Client: The target is ribonuclease VapC from Clostridiales Family XVII Incertae Sedis, with this sequence: MAETVHVDANVILRLLLGEPEPQARAAEALFARAARGEFRIRIHPAVLAEVVYVLTSPRVAGLPRRRVTDALRALLTLDGVEVPDLEPTLAALRRFEETSLDWVDCLLLSYGPELPVYTFDEAVIRAGGRTP

The starting minibinder is: SKEKLKLRIALISLVVEAAVLILQARQRGKGMEELREQLLELIRDINEYIEERGETATVEEDRAEVEKMAARLERLEEKMNQ

This is the structural model for those sequences.
């Protein structure tokens, strides 16, 4: 049986940003091993949130939301890569690129009306959330 | 300047796009090794430009670099999809 492993946010960031080159190459090789079936890589929601935050931060990369979501959609659909709730996560990527909501809010809202979101944030309430 | 920042973000965006293509090329397996190396070289060239010229290059130099690197990436992407 192939094991399942975690990666931290820096593994993903080195992969996507390409520097430092030795770490970027090691990250790419790790994902290639997962694609060959040596193990599965599970991306924890907290790790994904950190990657989104760092890539959109003006202090680091400042990337437009669409660039970030395009990259993450490609990453999450690679052979050997998994996330706990793929369909809500993919829906959250669409919501994130189409709105100004924070990533975690996009994720919570994307589980659908059967899992309501309670919040004090008016923008999230307007998007379907509920006031406590 | 505002235009300098936009061009720097464009360069970083090309790096991210190239990295995704490397992952896709690795999943295809054999026949993609040359393409993968060319994508890695592109990433290296962009990151070196940012490191060495990012603070001192003119807007015109940055724009030319973005255009050059985008064209390289487009050609590599076309090769991947043939």

Consultant: All structures and effects here come from computation, not from experiment.

Client: Ala19, in the binder's first helix, rests against target Leu16. Could Ala19Leu cost the binder some of its predicted grip?

Consultant: Yes, the modelled grip loosens sharply, and the starting design remains the parent. No reliable bound arrangement emerges, so there are no new contacts to describe. Alanine probably fits a space too tight for leucine, even though both are nonpolar.

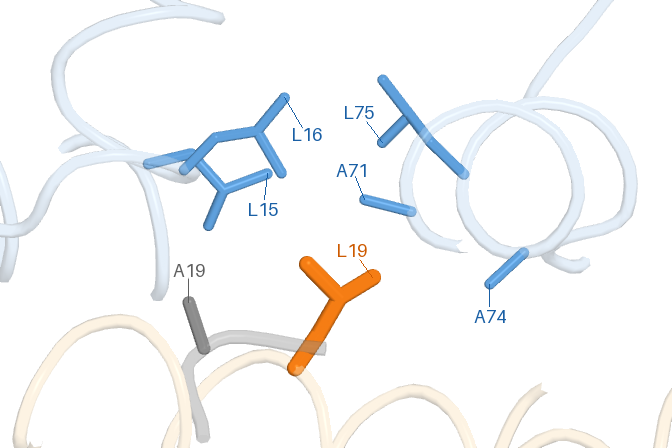
Ala19Leu near target Leu15, Leu16, Ala71, Ala74 and Leu75, with the old side chain gray, the new one orange and target residues blue. Dashes in these pictures mark polar contacts in a single prediction; some don't hold up in repeat predictions, and the text doesn't count them.

Client: Binder Arg26, also in the first helix, lies against target Glu28 and Ala32, forms a salt bridge with Glu28 and sits near the target's Arg36. With Arg26Gln, would you expect a stronger or weaker binder?

Consultant: Stronger, by prediction, and this design becomes the parent. Glutamine hydrogen-bonds to Glu28 and keeps the Ala32 contact, although binder Ile43 loses touch with target Gly18. Removing a positive charge near the target's Arg36 may be worth more than the salt bridge.

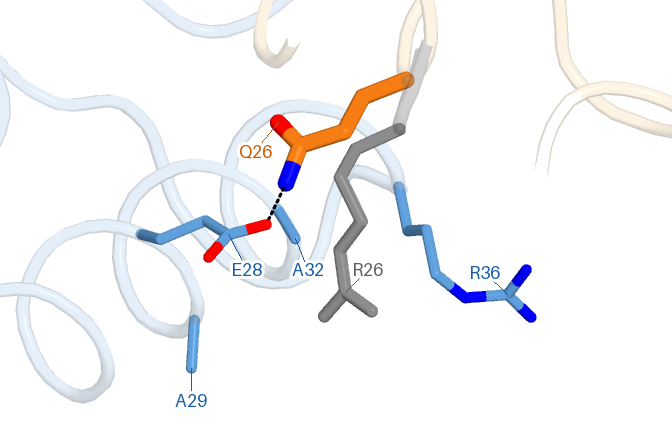
Arg26Gln with target Glu28, Ala29, Ala32 and Arg36.

Client: Leu40, in the binder's second helix, only grazes target Glu28. Does Leu40Arg improve complementarity at the modelled interface?

Consultant: Yes, predicted binding improves greatly, and the substitution is carried forward. Arg40 forms a salt bridge with Glu28 and lies against target Arg25, despite their like charges. Binder Gln26 and Arg36 lose their bonds to Glu28. The long, positive side chain probably serves that acid better than they do, from a position where leucine offers little.

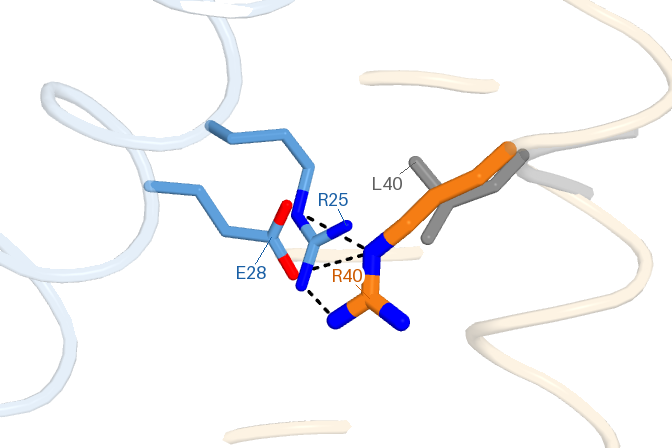
Leu40Arg with target Arg25 and Glu28.

Client: Explain what Ala19His does to predicted binding, given that the parent's alanine sits against target Leu16.

Consultant: It severely impairs binding in the model, so Ala19 stays. Histidine touches target Leu15 and Leu16 and hydrogen-bonds to the Leu15 backbone, but extra contacts need not mean a better fit. With leucine also faring badly, bulk is the likely problem: a larger side chain may keep the helix from seating properly.

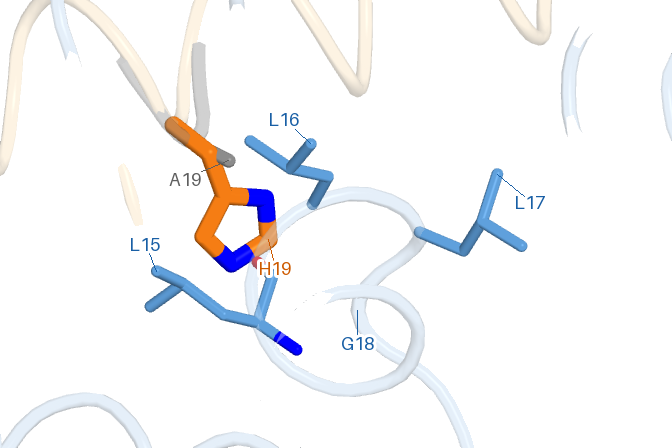
Ala19His with target Leu15, Leu16, Leu17 and Gly18.

Client: The binder's own Arg36, in the second helix, now just brushes target Glu28. Could Arg36Lys loosen the computed grip?

Consultant: No, the predicted grip stays about as before, and the parent is kept. Lysine is just as marginal a neighbor of Glu28. With Arg40 already pairing with that acid, the choice of positive side chain here seems unimportant.

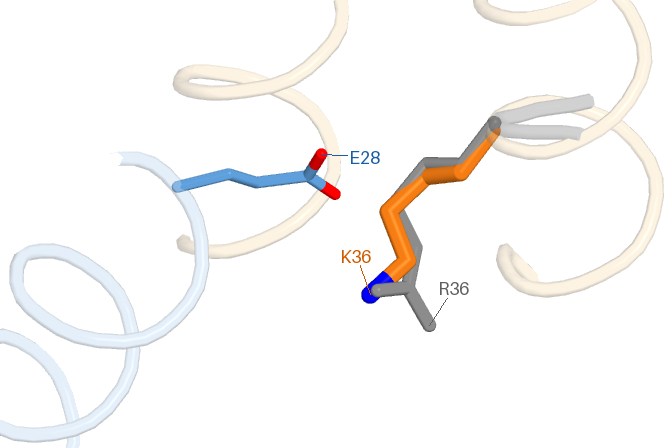
Arg36Lys with target Glu28.

Client: Glu17, in the binder's first helix, forms a salt bridge with target Arg67. Would you call a Glu17Asp design stronger or weaker in the model?

Consultant: Neither; its predicted binding is comparable, so the parent stands. The shorter acid still reaches Arg67, while binder Ser13 stops packing against that residue. Arginine's flexibility may let it accommodate either length.

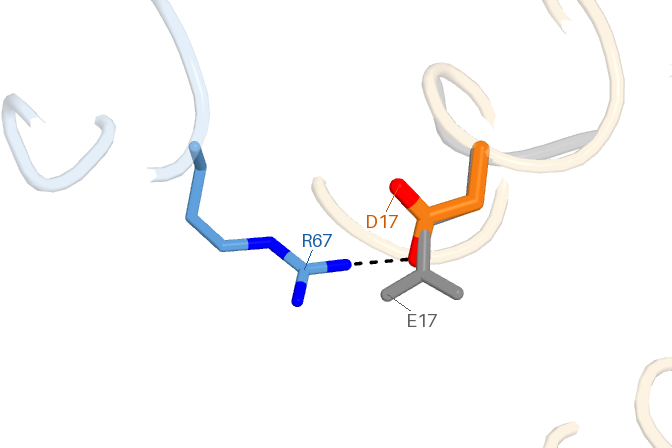
Glu17Asp with target Arg67.

Client: Does Glu17Ala, which removes the acid paired with target Arg67, improve the modelled fit?

Consultant: No, predicted binding is essentially unchanged, and Glu17 stays. Alanine makes no consistent contact with the target, so the salt bridge appears dispensable. Surface charge pairs often yield little because both partners interact well with water when apart.

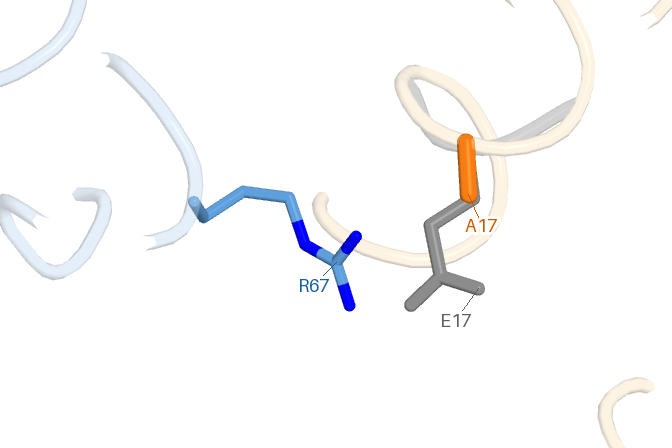
Glu17Ala with target Arg67.

Client: Binder Leu23, in the first helix, nestles against target Leu15 and Leu78. What does Leu23Lys do to predicted binding?

Consultant: It impairs it drastically, and the parent is retained. The prediction settles on no trustworthy placement of the binder. Lysine would bring a charge among nonpolar side chains, and the likely cost is stripping away its water without supplying an opposite charge.

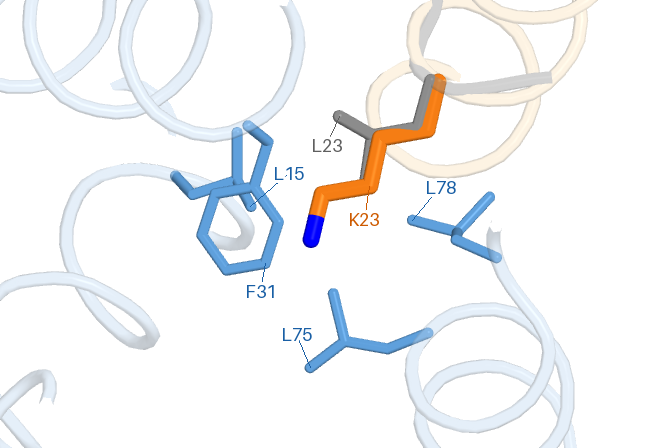
Leu23Lys laid onto the parent's pose, with target Leu15, Phe31, Leu75 and Leu78.

Client: The parent's Gln26 now rests only on target Ala32. Could Gln26Ile cost some of the predicted grip?

Consultant: No, the modelled grip tightens, making this the new parent. Isoleucine touches both Ala32 and target Leu78. Binder Leu23 shifts from Leu78 to target Ala74 and Leu75, and binder Val16 gains contact with target Arg67. The progression from arginine through glutamine to isoleucine suggests that this spot favors nonpolar packing, especially with Arg40 attending to Glu28.

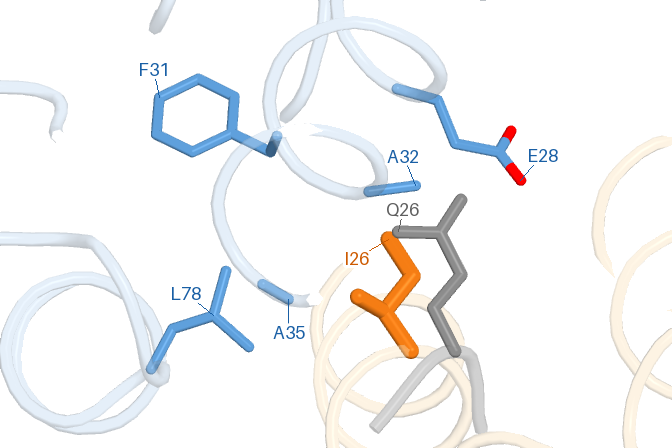
Gln26Ile with target Glu28, Phe31, Ala32, Ala35 and Leu78.

Client: Binder Val20, in the first helix, sits on target Ala71. If Val20Gln were made, would you expect a stronger or weaker binder?

Consultant: Neither; the prediction is much like the parent's, so valine stays. Glutamine keeps the Ala71 contact, touches target Asp70 and hydrogen-bonds to target Arg67. That bond may merely repay the cost of bringing a polar group into the interface.

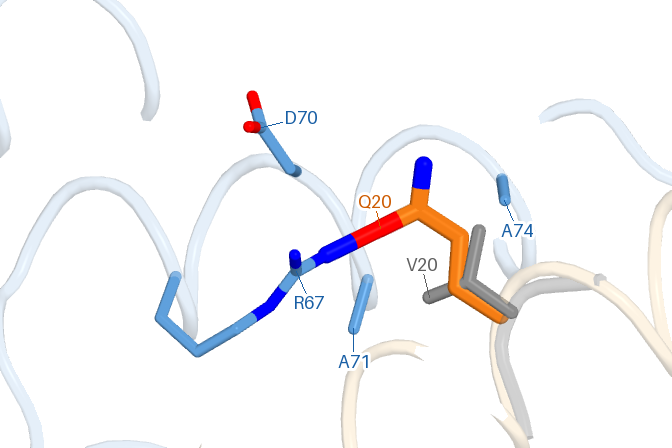
Val20Gln with target Arg67, Asp70, Ala71 and Ala74.

Client: In this parent, Glu17 lies along target Arg67 as well as pairing with its charge. Does Glu17Tyr improve the computed complementarity?

Consultant: No, predicted binding hardly moves, and the parent is unchanged. Tyrosine rests against Arg67 without a salt bridge, and binder Val16 picks up target Leu63. Since acidic, small and aromatic residues all perform alike, position 17 seems to contribute little.

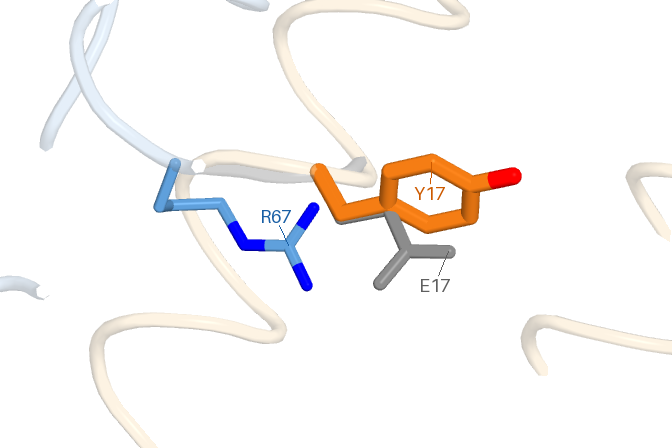
Glu17Tyr with target Arg67.

Client: Explain the predicted effect of Val20Leu, which enlarges the side chain resting on target Ala71.

Consultant: It impairs modelled binding, so Val20 is kept. Leucine touches target Ala71 and Ala74. Elsewhere, binder Arg8 gains a hydrogen bond to the backbone of target Val60, while binder Gln27 loses its packing against target Asp79. Size alone cannot explain the result, because glutamine is tolerated. Leucine's branched end may nudge the helix out of place where glutamine can turn toward polar neighbors.

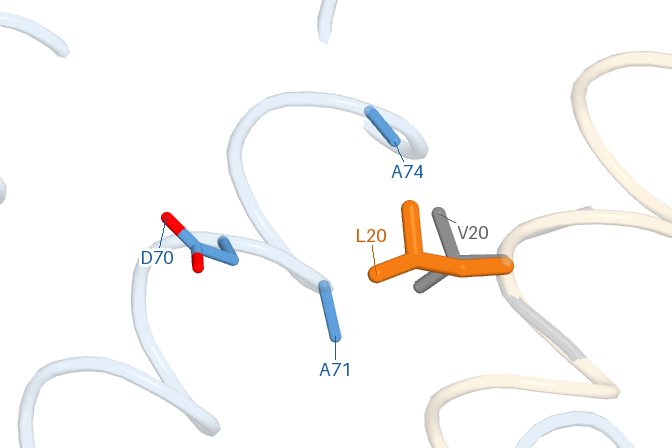
Val20Leu with target Asp70, Ala71 and Ala74.

Client: Arg44, in the binder's second helix, lies against target Glu21, forms a salt bridge with it and is near target Arg25. Could Arg44Ile weaken the predicted hold?

Consultant: No, the modelled hold is about the same, and the parent stays. Isoleucine still touches Glu21. Binder Arg40 gains contact with target Ala24, and binder Asn47 hydrogen-bonds to the backbone of target Gly18. Losing both the attraction to Glu21 and the repulsion from Arg25 may roughly cancel out.

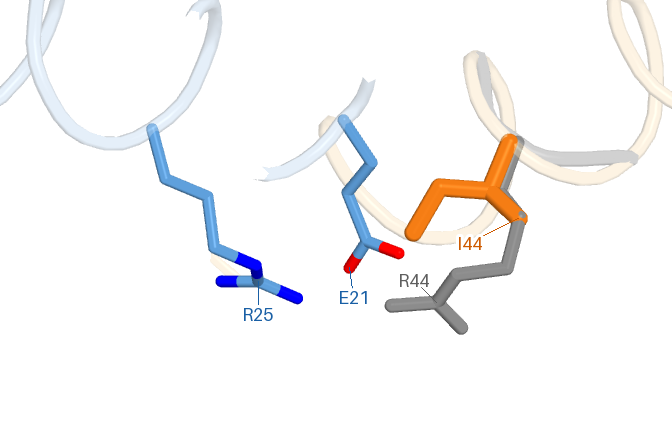
Arg44Ile with target Glu21 and Arg25.

Client: Ser13, in the binder's first helix, only skims target Leu63, Pro64 and Arg67. Would Ser13Ala give a stronger or weaker predicted binder?

Consultant: Neither; it is comparable in the model and is not adopted. Alanine settles against Arg67 while binder Val16 loses that contact. One small contact apparently replaces another, and the serine hydroxyl seems unnecessary.

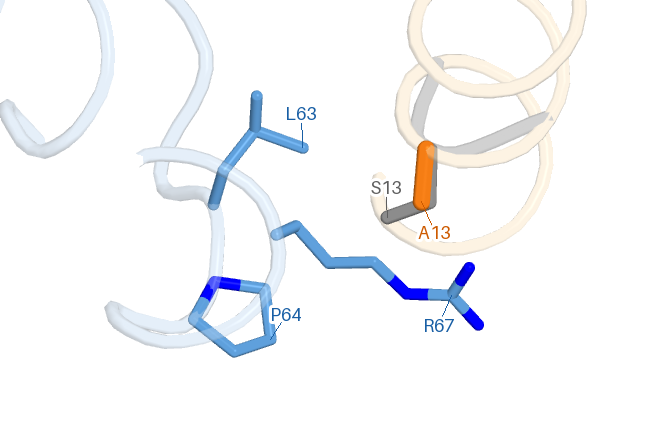
Ser13Ala with target Leu63, Pro64 and Arg67.

Client: Binder Asn47, in the second helix, hydrogen-bonds to the backbone of target Leu17 and touches target Glu19. Does Asn47Val improve the modelled fit?

Consultant: No, predicted binding is about level, so Asn47 stays. Valine keeps the Glu19 contact but cannot make the hydrogen bond, and binder Glu51 now lies near the like-charged Glu19. The bond to this target loop probably adds little over what water could provide.

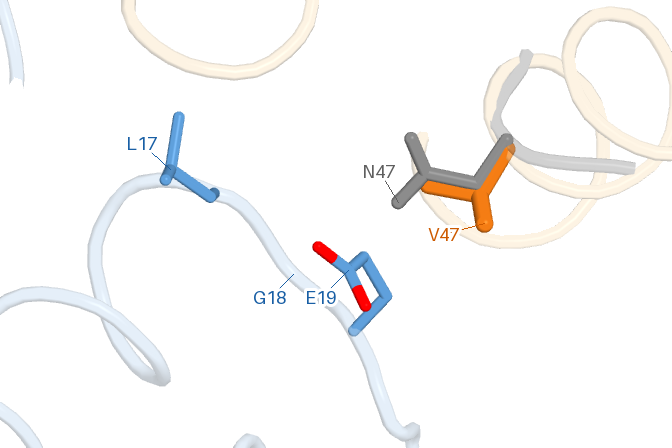
Asn47Val with target Leu17, Gly18 and Glu19.

Client: Glu37, in the binder's second helix, forms a salt bridge with target Arg25. Explain what Glu37Gly does to computed binding.

Consultant: It leaves predicted binding much as it is, and the parent is retained. Glycine has no lasting contact with the target, so this looks like another dispensable charge pair. Glycine also tends to destabilize helices, which gives no reason to prefer it.

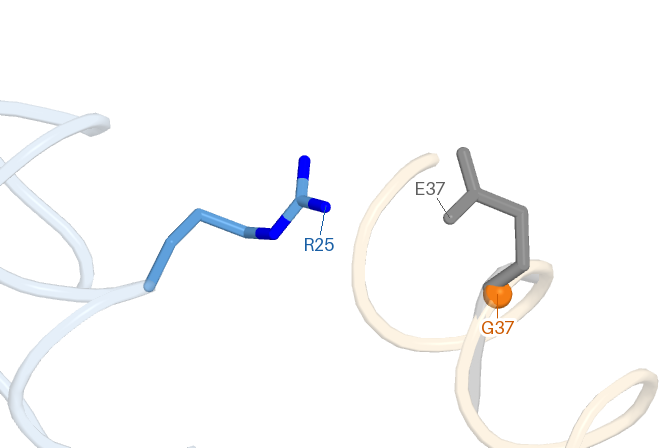
Glu37Gly with target Arg25.

Client: Ile12, in the binder's first helix, packs against Ala61 and Leu63 in a target loop. Could Ile12Leu cost any predicted grip?

Consultant: No, the modelled grip is about as before, and Ile12 stays. Leucine keeps Ala61 but loses Leu63. This loop seems to accept either shape of a similarly sized nonpolar side chain.

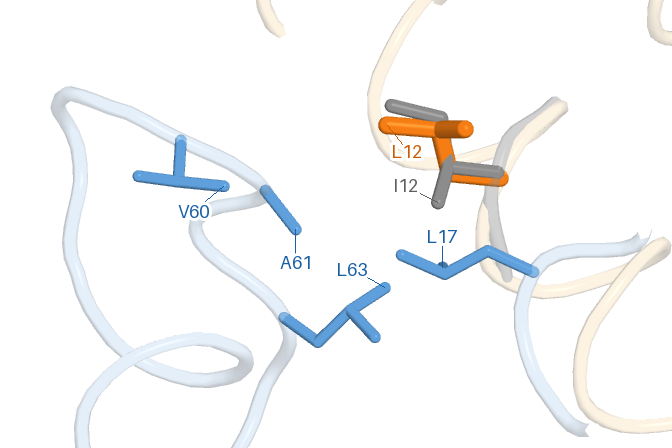
Ile12Leu with target Leu17, Val60, Ala61 and Leu63.

Client: Asp45, in the binder's second helix, has no regular contact with the target. With Asp45Glu, would you expect a stronger or weaker binder?

Consultant: Neither; predicted binding is comparable, and the parent stands. Glutamate makes no consistent contact either, and keeping the same charge away from the interface presumably changes little for the target.

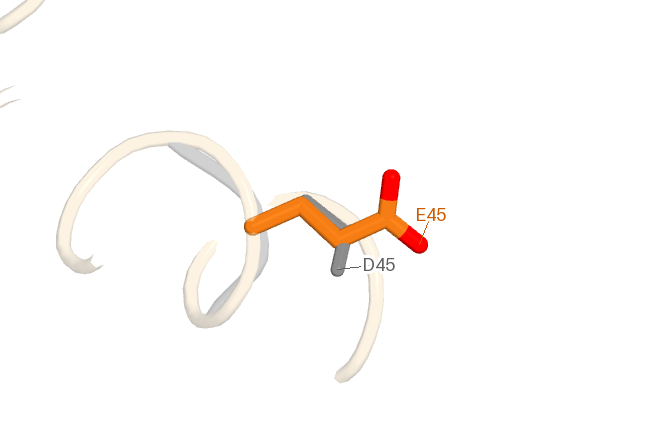
Asp45Glu, with no target residue close enough to be drawn.

Client: Which design is best overall?

Consultant: The one carrying Leu40Arg and Arg26Ile, the latter reached by way of glutamine. Its predicted binding is far better than the starting design's, and its interface is modelled with confidence. Its sequence is: SKEKLKLRIALISLVVEAAVLILQAIQRGKGMEELREQLRELIRDINEYIEERGETATVEEDRAEVEKMAARLERLEEKMNQ

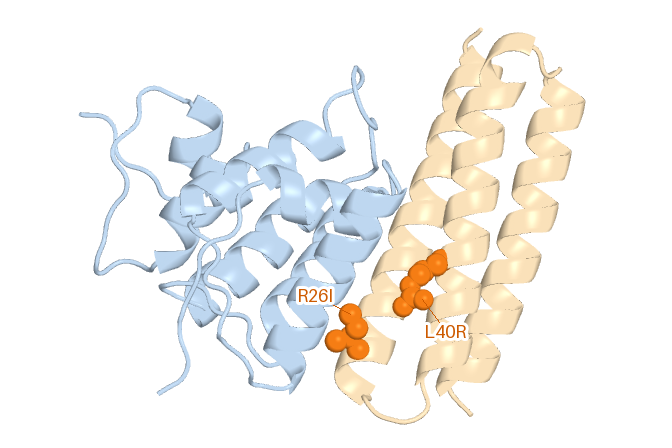
The final complex, with the target pale blue, the binder pale orange and the side chains that differ from the start as orange spheres.

Client: What does this target want from a binder?

Consultant: The predictions favor a closely fitted nonpolar face on the binder's first helix. That means tiny Ala19 against target Leu16, compact Val20 on target Ala71, Leu23 against target Ala74 and Leu75, and Ile26 on target Ala32 and Leu78. On the second helix, they favor a long, positive side chain at position 40, where arginine pairs with target Glu28.

The other charge pairs and polar contacts examined, at binder positions 17, 37, 44 and 47, each appear dispensable, though they are only removed one at a time. Positions 12, 13, 36 and 45 accept conservative substitutions. Binder Val15, Val16, Ile22, Gln27 and Ile43 also touch the target, but their preferences remain untested.

The predictions argue against bulk at position 19, a charge like lysine's at 23, leucine at 20, and arginine or glutamine in place of isoleucine at 26.